Researcher: The target is an RNA-binding protein from Deinococcus, possibly a single domain of it: MTGRARRAADTVRPAPQEERGDVQDTIDLQDFLKLRGVVETGGEAKFRVQGGEVRLNGEVETRRRKKLRRGDVVEYAGHVLKVDF

The starting nanobody, numbered sequentially, is: EVQLVESGGGVVQPGGSLRLSCAASGFSISKQQLYWYRQAAGIERELIAAIFRSGSAAYVDSVKGRFTISRDNSENTMYLQMNSLRAEDTGLYYCARRDEDDSDSSDSDEPDSWGQGTLVTVSS

Folding the sequences together gives this model.
């Protein structure tokens, strides 16, 4: 009559997590800048992003591996670039 | 050992089509974000397209509407369908996998998994 029947065994079997909406398509800020042709190399992207030259959704973003999602807006060098994939 | 092997390049006329293949081994492509690059003579490799884990894709403007990435998980192979080819599409085409580690290394575009590429020549 103990709690043995409902303890660990019942609570251990969650649905597969990686197939839920947690798996959103993202792109690194550095790759987005390269895909849009506003930087040529990863080293350039790193230099510009870490130097505070890039804004994400109106705020300076300094992490070149910042994950971007559809609808994000990136501003760099006079360009306004929407993430639309 | 992770390997990516490109194939399917050749000589075509402007307006023609080619389909490139990128056969992967040592990892599953079904959970990876993968990329196509190209390199014209005397120029650094250019990122041209990406396919995301979901199967969605992104492209540089110069190929958007003409190139399509896809993958076949059962064959562990990514494809690049190239239509309406132009002379400026001439170059060596590589597929690549970005290191998924959270390291902030400066050479993230230089994976050890490049092959020697497959040559596409578009000539009139």
């Amino acid at each position: 009559m103990t709690g043995r029947a409902r303890r660990a065994a019942d609570t251990v079997r969650p649905a597969p997590q990686e197939e839920r909406g947690d798996v959103q398509d993202t792109i690194d800020l550095q790759d987005f800048l390269k895909l849009r042709g506003v930087v040529e190399t990863g080293g350039e992207a790193k230099f510009r992003v870490q130097g505070g030259e890039v804004r994400l959704n109106g705020e300076v973003e300094t992490r070149r591996r910042k994950k971007l999602r559809r609808g994000d807006v990136v501003e760099y060098a006079g360009h306004v670039l929407k993430v639309d994939f | 050992e992770v390997q990516l092997v490109e194939s399917g390049g050749g000589v075509v006329q402007p307006g023609g089509s080619l389909r490139l293949s990128c056969a992967a081994s040592g990892f599953s492509i079904s959970k990876q974000q993968l990329y196509w690059y190209r390199q014209a003579a005397g120029i650094e490799r250019e990122l041209i397209a990406a396919i995301f884990r979901s199967g969605s894709a992104a492209y540089v403007d110069s190929v958007k509407g003409r190139f399509t990435i896809s993958r076949d998980n059962s064959e562990n192979t990514m494809y690049l369908q190239m239509n309406s080819l132009r002379a400026e599409d001439t170059g060596l085409y590589y597929c690549a996998r970005r290191d998924e580690d959270d390291s902030d290394s400066s050479d993230s575009d230089e994976p050890d998994s490049w092959g020697q590429g497959t040559l596409v020549t578009v000539s009139s």

Modeller: Every structure and binding effect described here is a computational prediction, not a measurement.

Researcher: The binder's Arg53 and Ser103 graze target Asp25 and Arg65, respectively, while its Asp109 pairs with target Lys34 but sits near Asp31. If R53N+S103D+D109Y were made, would binding suffer?

Modeller: Yes, predicted binding suffers, so the starting design remains the incumbent. The mutant has no reliable pose to interpret. Losing the Lys34 salt bridge may matter, but the substitutions can't be separated.

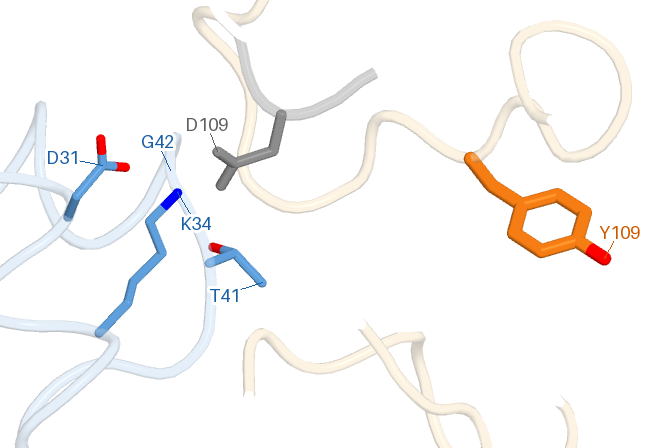
D109Y laid onto the earlier pose near target Asp31, Lys34, Thr41 and Gly42, with the old side chain gray, the new one orange and target residues blue. These views use one predicted model apiece and draw its polar contacts as dashes; the text follows the consensus of the predictions, so the two can differ.

Researcher: Ala58 in CDR2 only just reaches target Leu35. Hypothetically, would A58M make binding worse or better?

Modeller: Far better, by prediction, and this mutant becomes the incumbent. Met58 nestles against target Phe32, Leu35 and Phe85, while binder Leu47 gains contact with target Lys34. The long, flexible side chain probably fills a hydrophobic patch that alanine leaves uncovered.

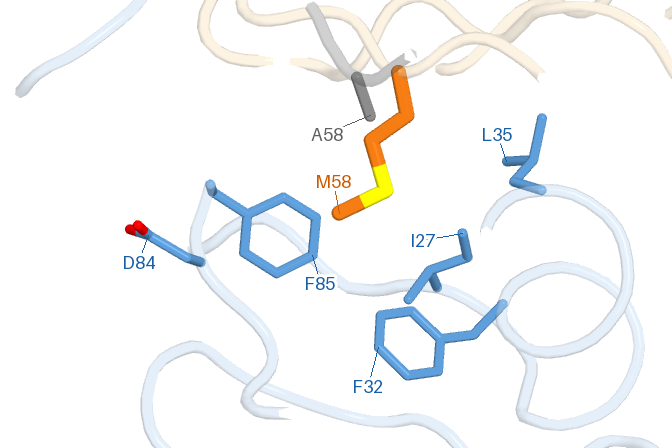
A58M among target Ile27, Phe32, Leu35 and Phe85.

Researcher: Arg53 in CDR2 brushes target Val23 and Asp25. How does R53G change affinity?

Modeller: Predicted affinity is about unchanged, and the incumbent stays. Gly53 makes a backbone hydrogen bond to target Asp25, while binder Asp99 loses one to target Arg65. The arginine side chain seems to contribute little.

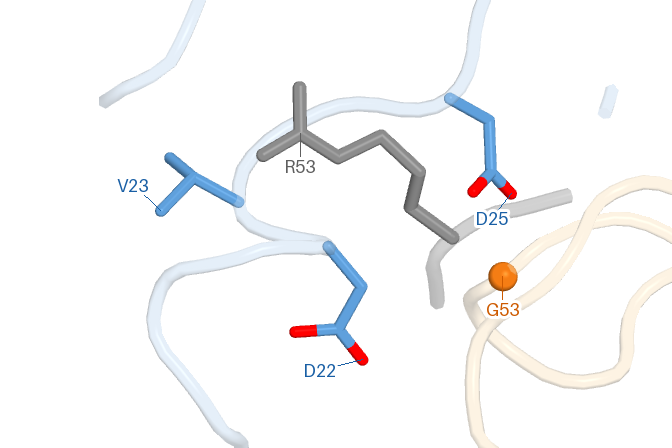
R53G beside target Asp22, Val23 and Asp25.

Researcher: At that same lightly engaged arginine, is R53W an improvement or a regression?

Modeller: A predicted regression, so Arg53 stays. Tryptophan rests against target Val23 and makes a backbone hydrogen bond to Asp25. Those contacts don't explain the decline, though the bulky ring may be awkward to accommodate.

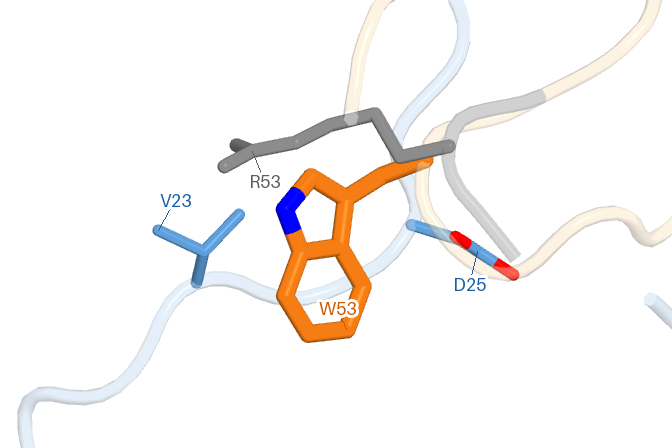
R53W beside target Val23 and Asp25.

Researcher: Binder Ser54 hydrogen-bonds to target Asp25 through both backbone and side chain. Met58 covers the hydrophobic patch, and Asp104 in CDR3 skims target Arg63 and Arg65. Would binding suffer with S54Q+M58Y+D104I?

Modeller: Yes, severely in the prediction, and the mutant is dropped. No dependable pose emerges. Glutamine could be too long for serine's bonding geometry, or tyrosine too rigid for the patch, but both are guesses.

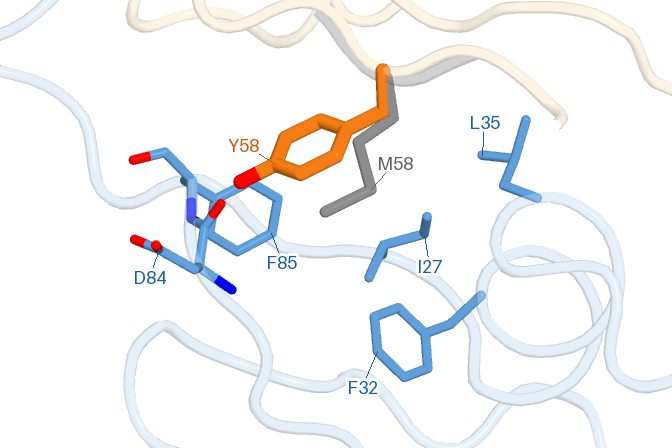
M58Y laid onto the earlier pose, among target Ile27, Phe32, Leu35 and Phe85.

Researcher: Lys31 in CDR1 has no lasting contact with the target. Would K31N make binding worse or better?

Modeller: Neither, as modelled, so the incumbent keeps its lysine. Asparagine doesn't engage the target either, which suggests this position lies outside the working interface.

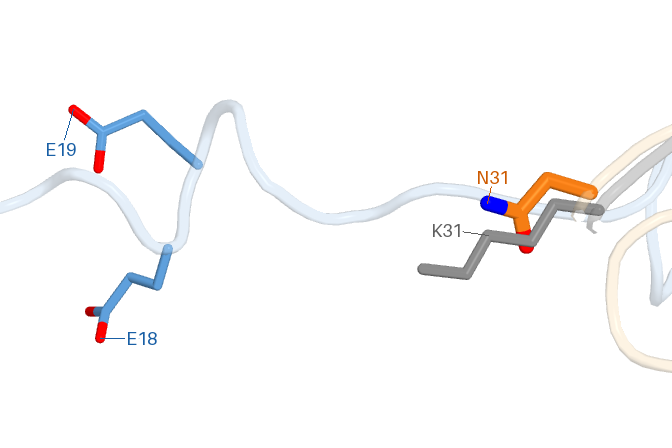
K31N with target Glu18 and Glu19.

Researcher: Binder Tyr35 grazes target Asp31, and binder Phe52 lies against target Asp25, Ile27 and Phe85. Arg98 in CDR3 forms salt bridges with target Asp28 and Asp31 while touching the like-charged Arg65. How does Y35K+F52S+R98Y change affinity?

Modeller: It sharply lowers predicted affinity, and the incumbent stands. In a shifted pose, Lys35 pairs with target Asp31, Ser52 hydrogen-bonds to Asp25, and Tyr98 to Arg65. These polar contacts apparently can't replace the aromatic packing and arginine salt bridges. Met58 also loses target Phe85.

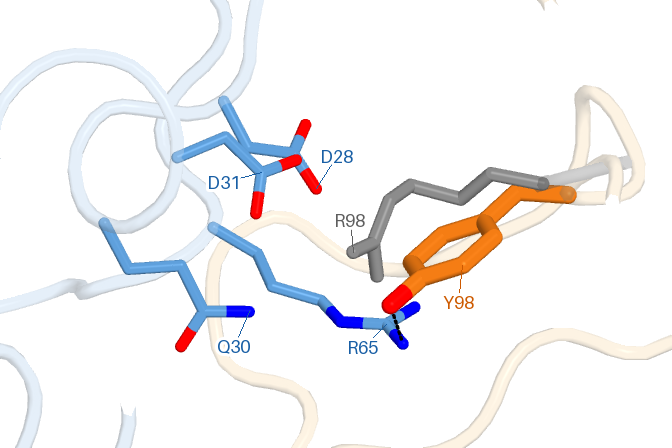
R98Y near target Asp28, Gln30, Asp31 and Arg65.

Researcher: Take Phe52 alone, with its ring against target Asp25, Ile27 and Phe85. Is F52P an improvement or a regression?

Modeller: A large predicted regression, so Phe52 stays. Proline keeps no stable contact, the pose moves, and binder Arg98 and Asp99 lose contacts with target Arg65. The missing hydrophobic bulk is a likely cause, though proline may also distort the backbone.

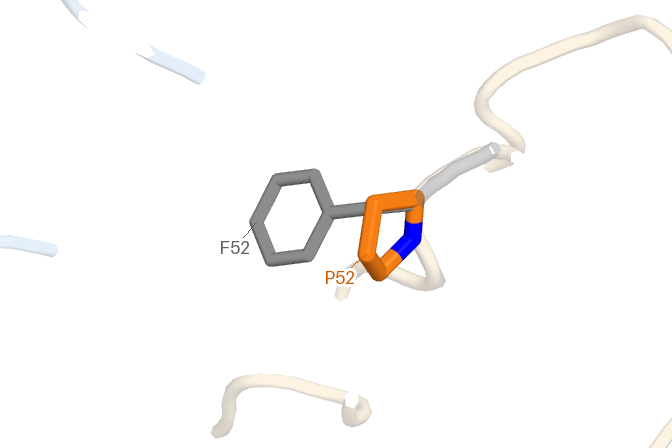
F52P with the old binder laid onto the new pose and no target residue close enough to draw.

Researcher: Gln33 in CDR1 hydrogen-bonds to the backbone of target Thr26. If Q33R were made, would binding suffer?

Modeller: Yes, computed binding suffers, and Gln33 is retained. Arginine keeps that bond, lies along target Thr26 and Ile27, and adds a salt bridge to Asp28. It also approaches target Lys67, so repulsion may offset those gains, but the contacts don't settle it.

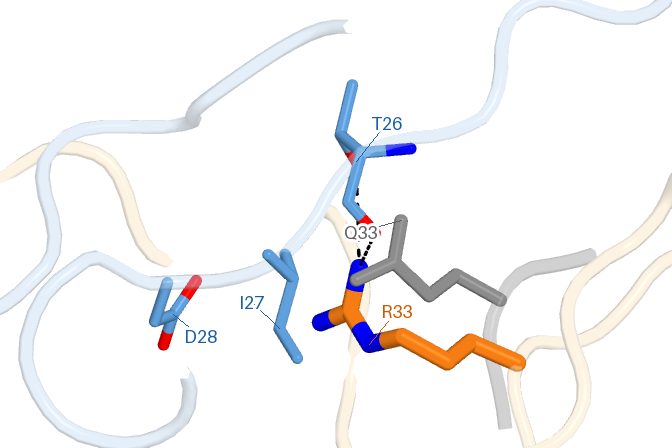
Q33R beside target Thr26, Ile27 and Asp28.

Researcher: Binder Leu34 and Asp102 have no persistent target contacts, and Asp104 only skims target Arg63 and Arg65. Would L34M+D102S+D104E make binding worse or better?

Modeller: Better, by prediction, and all three join Met58 in the new incumbent. Met34 stays off the target, and Ser102 brushes target Lys67. Glu104 forms salt bridges with target Arg63 and Lys66, lies against Arg65 and Lys66, and hydrogen-bonds to the Lys67 backbone. Its extra methylene plausibly brings the carboxylate within reach of this basic loop, although this mutant alone can't assign credit. Elsewhere, binder Tyr35, Ser56 and Asp107 gain contacts with target Asp31, Phe85 and Lys46, respectively.

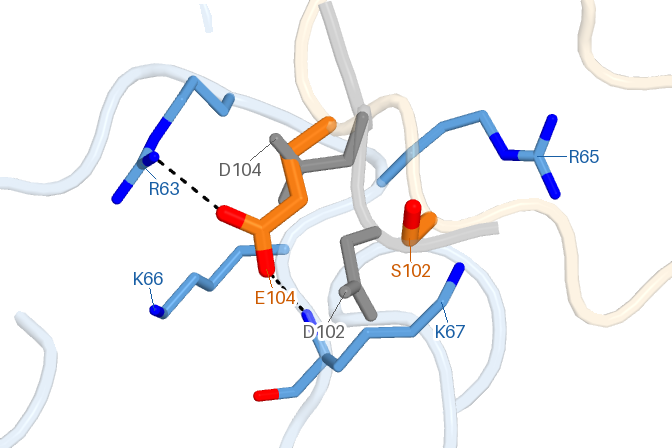
D104E and D102S near target Arg63, Arg65, Lys66 and Lys67.

Researcher: Ser56 in CDR2 now rests against target Phe85. How does S56L change affinity?

Modeller: It is expected to lower it greatly, so serine stays. Leucine also touches Phe85, but binder Met58 loses that ring and picks up target Arg36. The larger neighbour may crowd methionine out of its place in the patch.

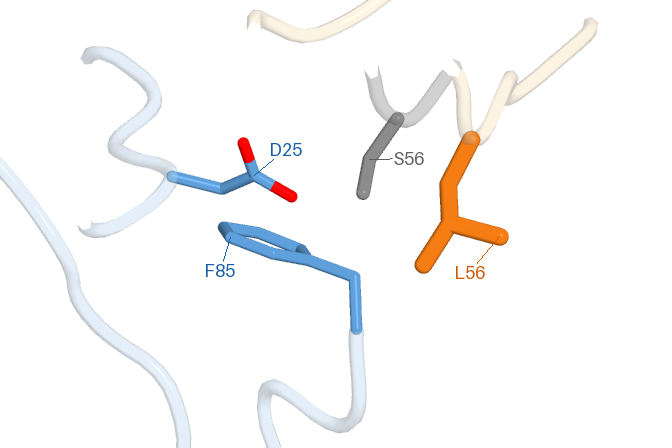
S56L beside target Asp25 and Phe85.

Researcher: Binder Gln33 still bonds to the backbone of target Thr26. Is Q33H an improvement or a regression over the incumbent?

Modeller: A large regression in predicted binding, and it isn't kept. Histidine preserves the bond, yet the pose shifts, with binder Ser56 leaving target Phe85 and binder Glu44 meeting target Thr41. Perhaps the rigid ring can make that bond only from a less favorable orientation.

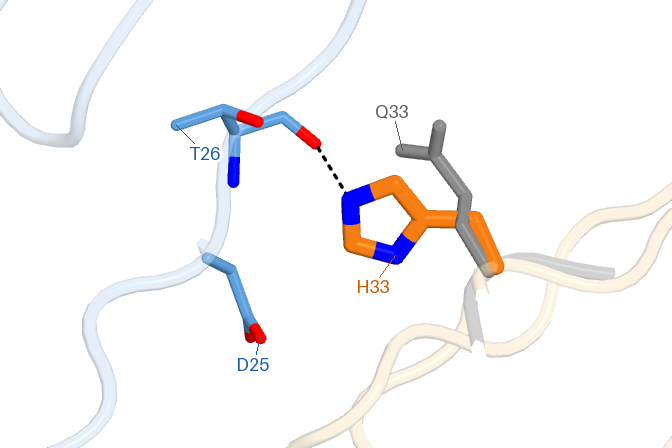
Q33H near target Asp25 and Thr26, with the old binder laid onto the new pose.

Researcher: Binder Phe52 and Met58 cover the hydrophobic surface around target Phe85, and Glu104 grips the basic loop. Would binding suffer with F52L+M58A+E104D?

Modeller: Yes, predicted binding suffers heavily, and the incumbent holds. In an altered pose, Leu52 keeps target Asp25 and Phe85 but misses Ile27, Ala58 keeps only Leu35, and Asp104 has no stable contact. Shortening these side chains probably loosens both regions at once, consistent with the earlier gain from A58M.

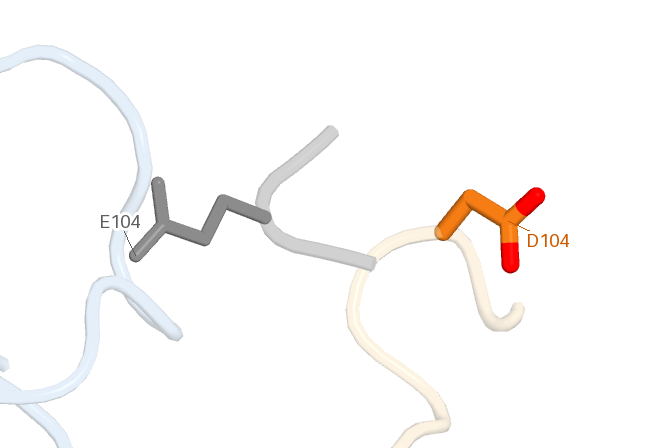
E104D with the old binder laid onto the new pose and no target residue within drawing distance.

Researcher: Binder Glu104 pairs with target Arg63 and Lys66. Hypothetically, would E104T alone make binding worse or better?

Modeller: Worse, as computed, so glutamate stays. Short, neutral threonine loses hold of the loop, and binder Gln33 loses its bond to target Thr26. This supports a contribution from Glu104 itself. Since aspartate hardly engages here either, length probably matters alongside charge.

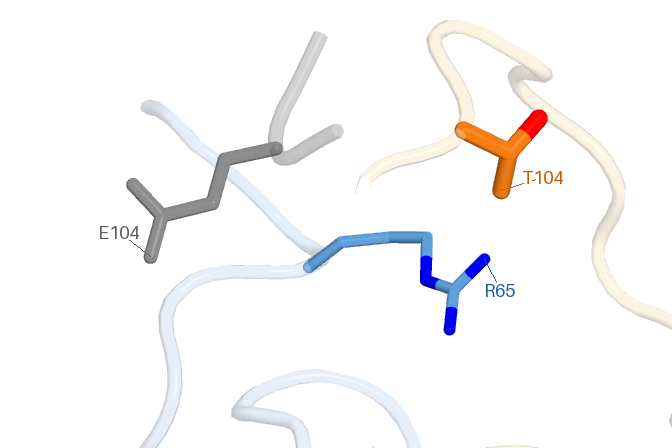
E104T near target Arg65, with the old binder laid onto the new pose.

Researcher: Binder Tyr35 hydrogen-bonds to target Asp31, Arg53 contacts target Val23 and Asp25, and binder Asp99 forms a salt bridge with target Arg65. How does Y35F+R53Y+D99L change affinity?

Modeller: It lowers modelled affinity, and none is carried forward. Phe35, lacking the hydroxyl, only grazes Asp31. Tyr53 keeps arginine's contacts, and Leu99 trades the salt bridge for a backbone hydrogen bond. The lost polar interactions could be responsible, as could a bulky aromatic at 53, given R53W.

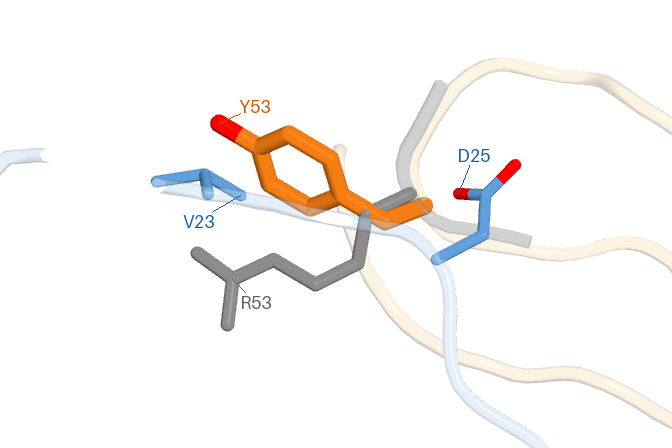
R53Y beside target Val23 and Asp25.

Researcher: Binder Ser54 holds target Asp25 through its backbone and hydroxyl. Is S54K an improvement or a regression?

Modeller: A steep predicted regression, so Ser54 remains. Lysine scarcely reaches Asp25 despite their opposite charges. The pose shifts, binder Arg53 pairs with Asp25 instead, and binder Tyr35 lets go of target Asp31. Close hydrogen-bond geometry seems to matter more here than charge.

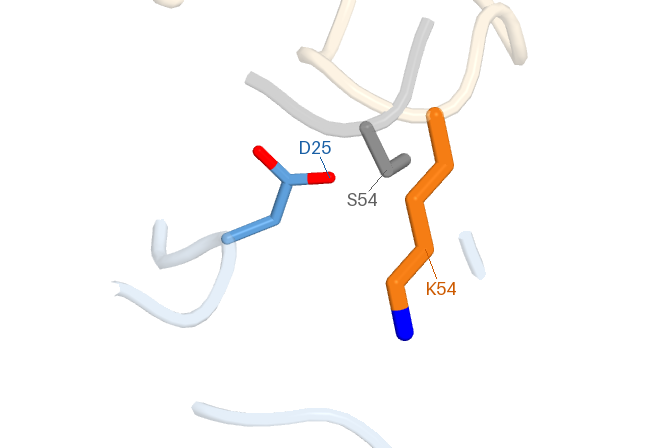
S54K beside target Asp25.

Researcher: Binder Gln33 bonds to target Thr26, Phe52 touches target Asp25, Ile27 and Phe85, and Ser106 in CDR3 brushes target Arg65. If Q33R+F52L+S106D were made, would binding suffer?

Modeller: No, it is predicted to hold steady, which leaves the incumbent in place. Leu52 keeps phenylalanine's partners, suggesting that an aliphatic side chain can serve. Asp106 pairs with target Arg65. Arg33 keeps the Thr26 bond and pairs with target Asp28, though it also nears Arg65. Since Q33R alone is unfavorable in the earlier background, gains and losses may be cancelling.

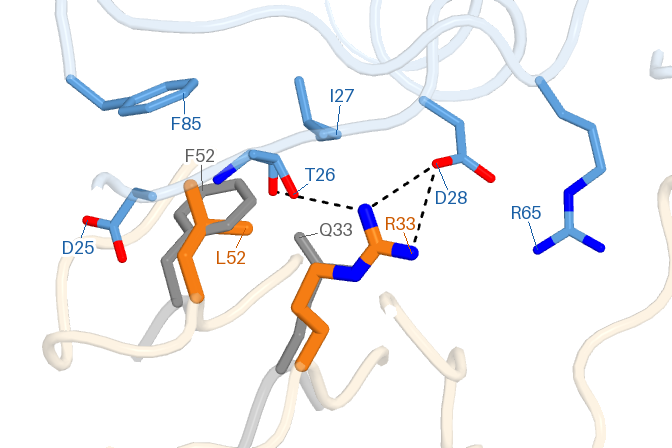
F52L and Q33R among target Asp25, Thr26, Ile27, Asp28, Arg65 and Phe85.

Researcher: Binder Ser54 bonds to target Asp25, while binder Asp99 pairs with target Arg65 and Ser106 skims it. Would S54H+D99E+S106G make binding worse or better?

Modeller: Far worse, by prediction, so the incumbent stays. His54 hydrogen-bonds to target Asp25 and Arg70 and touches Phe85, but lacks serine's backbone bond. Glu99 loses the salt bridge, and Gly106 still only skims Arg65. Binder Tyr35 and Ser56 lose their contacts, as with S54K, which hints at excess bulk at 54 without clearing the other substitutions.

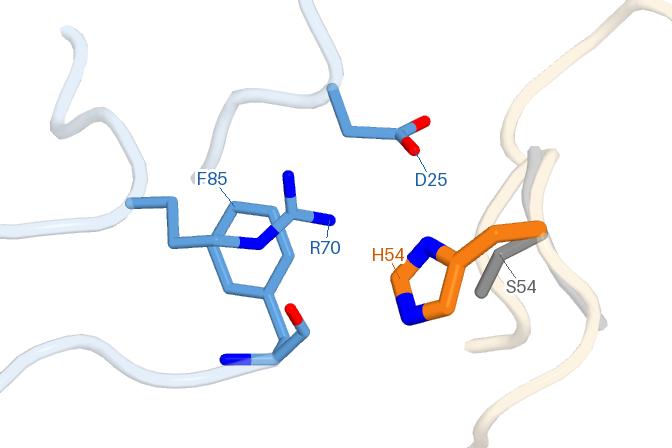
S54H near target Asp25, Arg70 and Phe85, with the old binder laid onto the new pose.

Researcher: Which design is best overall?

Modeller: The one carrying L34M+A58M+D102S+D104E. It has a confidently modelled interface and is predicted to bind far better than the start: EVQLVESGGGVVQPGGSLRLSCAASGFSISKQQMYWYRQAAGIERELIAAIFRSGSAMYVDSVKGRFTISRDNSENTMYLQMNSLRAEDTGLYYCARRDEDSSESSDSDEPDSWGQGTLVTVSS

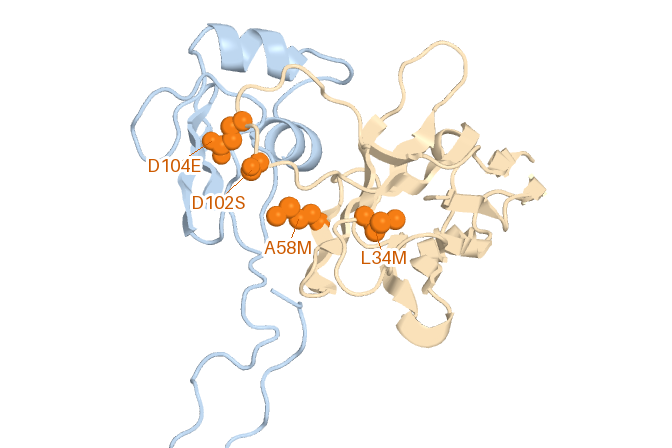
The whole final complex, with the target pale blue, the binder pale orange and the side chains changed by L34M+A58M+D102S+D104E as orange spheres.

Researcher: What does this target want from a binder?

Modeller: The predictions favor hydrophobic cover from CDR2 and acidic reach from CDR3. In CDR2, that means flexible Met58 against target Phe32, Leu35 and Phe85, and phenylalanine, or possibly leucine, at 52 against target Ile27 and Phe85. Beside them, small serines suit 54, bonding to target Asp25, and 56.

In CDR3, they favor a glutamate at 104, long enough to reach target Arg63 and Lys66. Binder Asp99, Asp107 and Asp109 add salt bridges to the same basic loop, while Arg98 meets target Asp28 and Asp31. In CDR1, Gln33 and Tyr35 supply hydrogen bonds to target Thr26 and Asp31.

They disfavor bulk at binder positions 54 and 56, proline at 52, large aromatics at 53, short side chains at 58 and 104, and histidine or arginine as a lone substitution at 33. Extra contacts are not enough in themselves, particularly when they displace existing ones.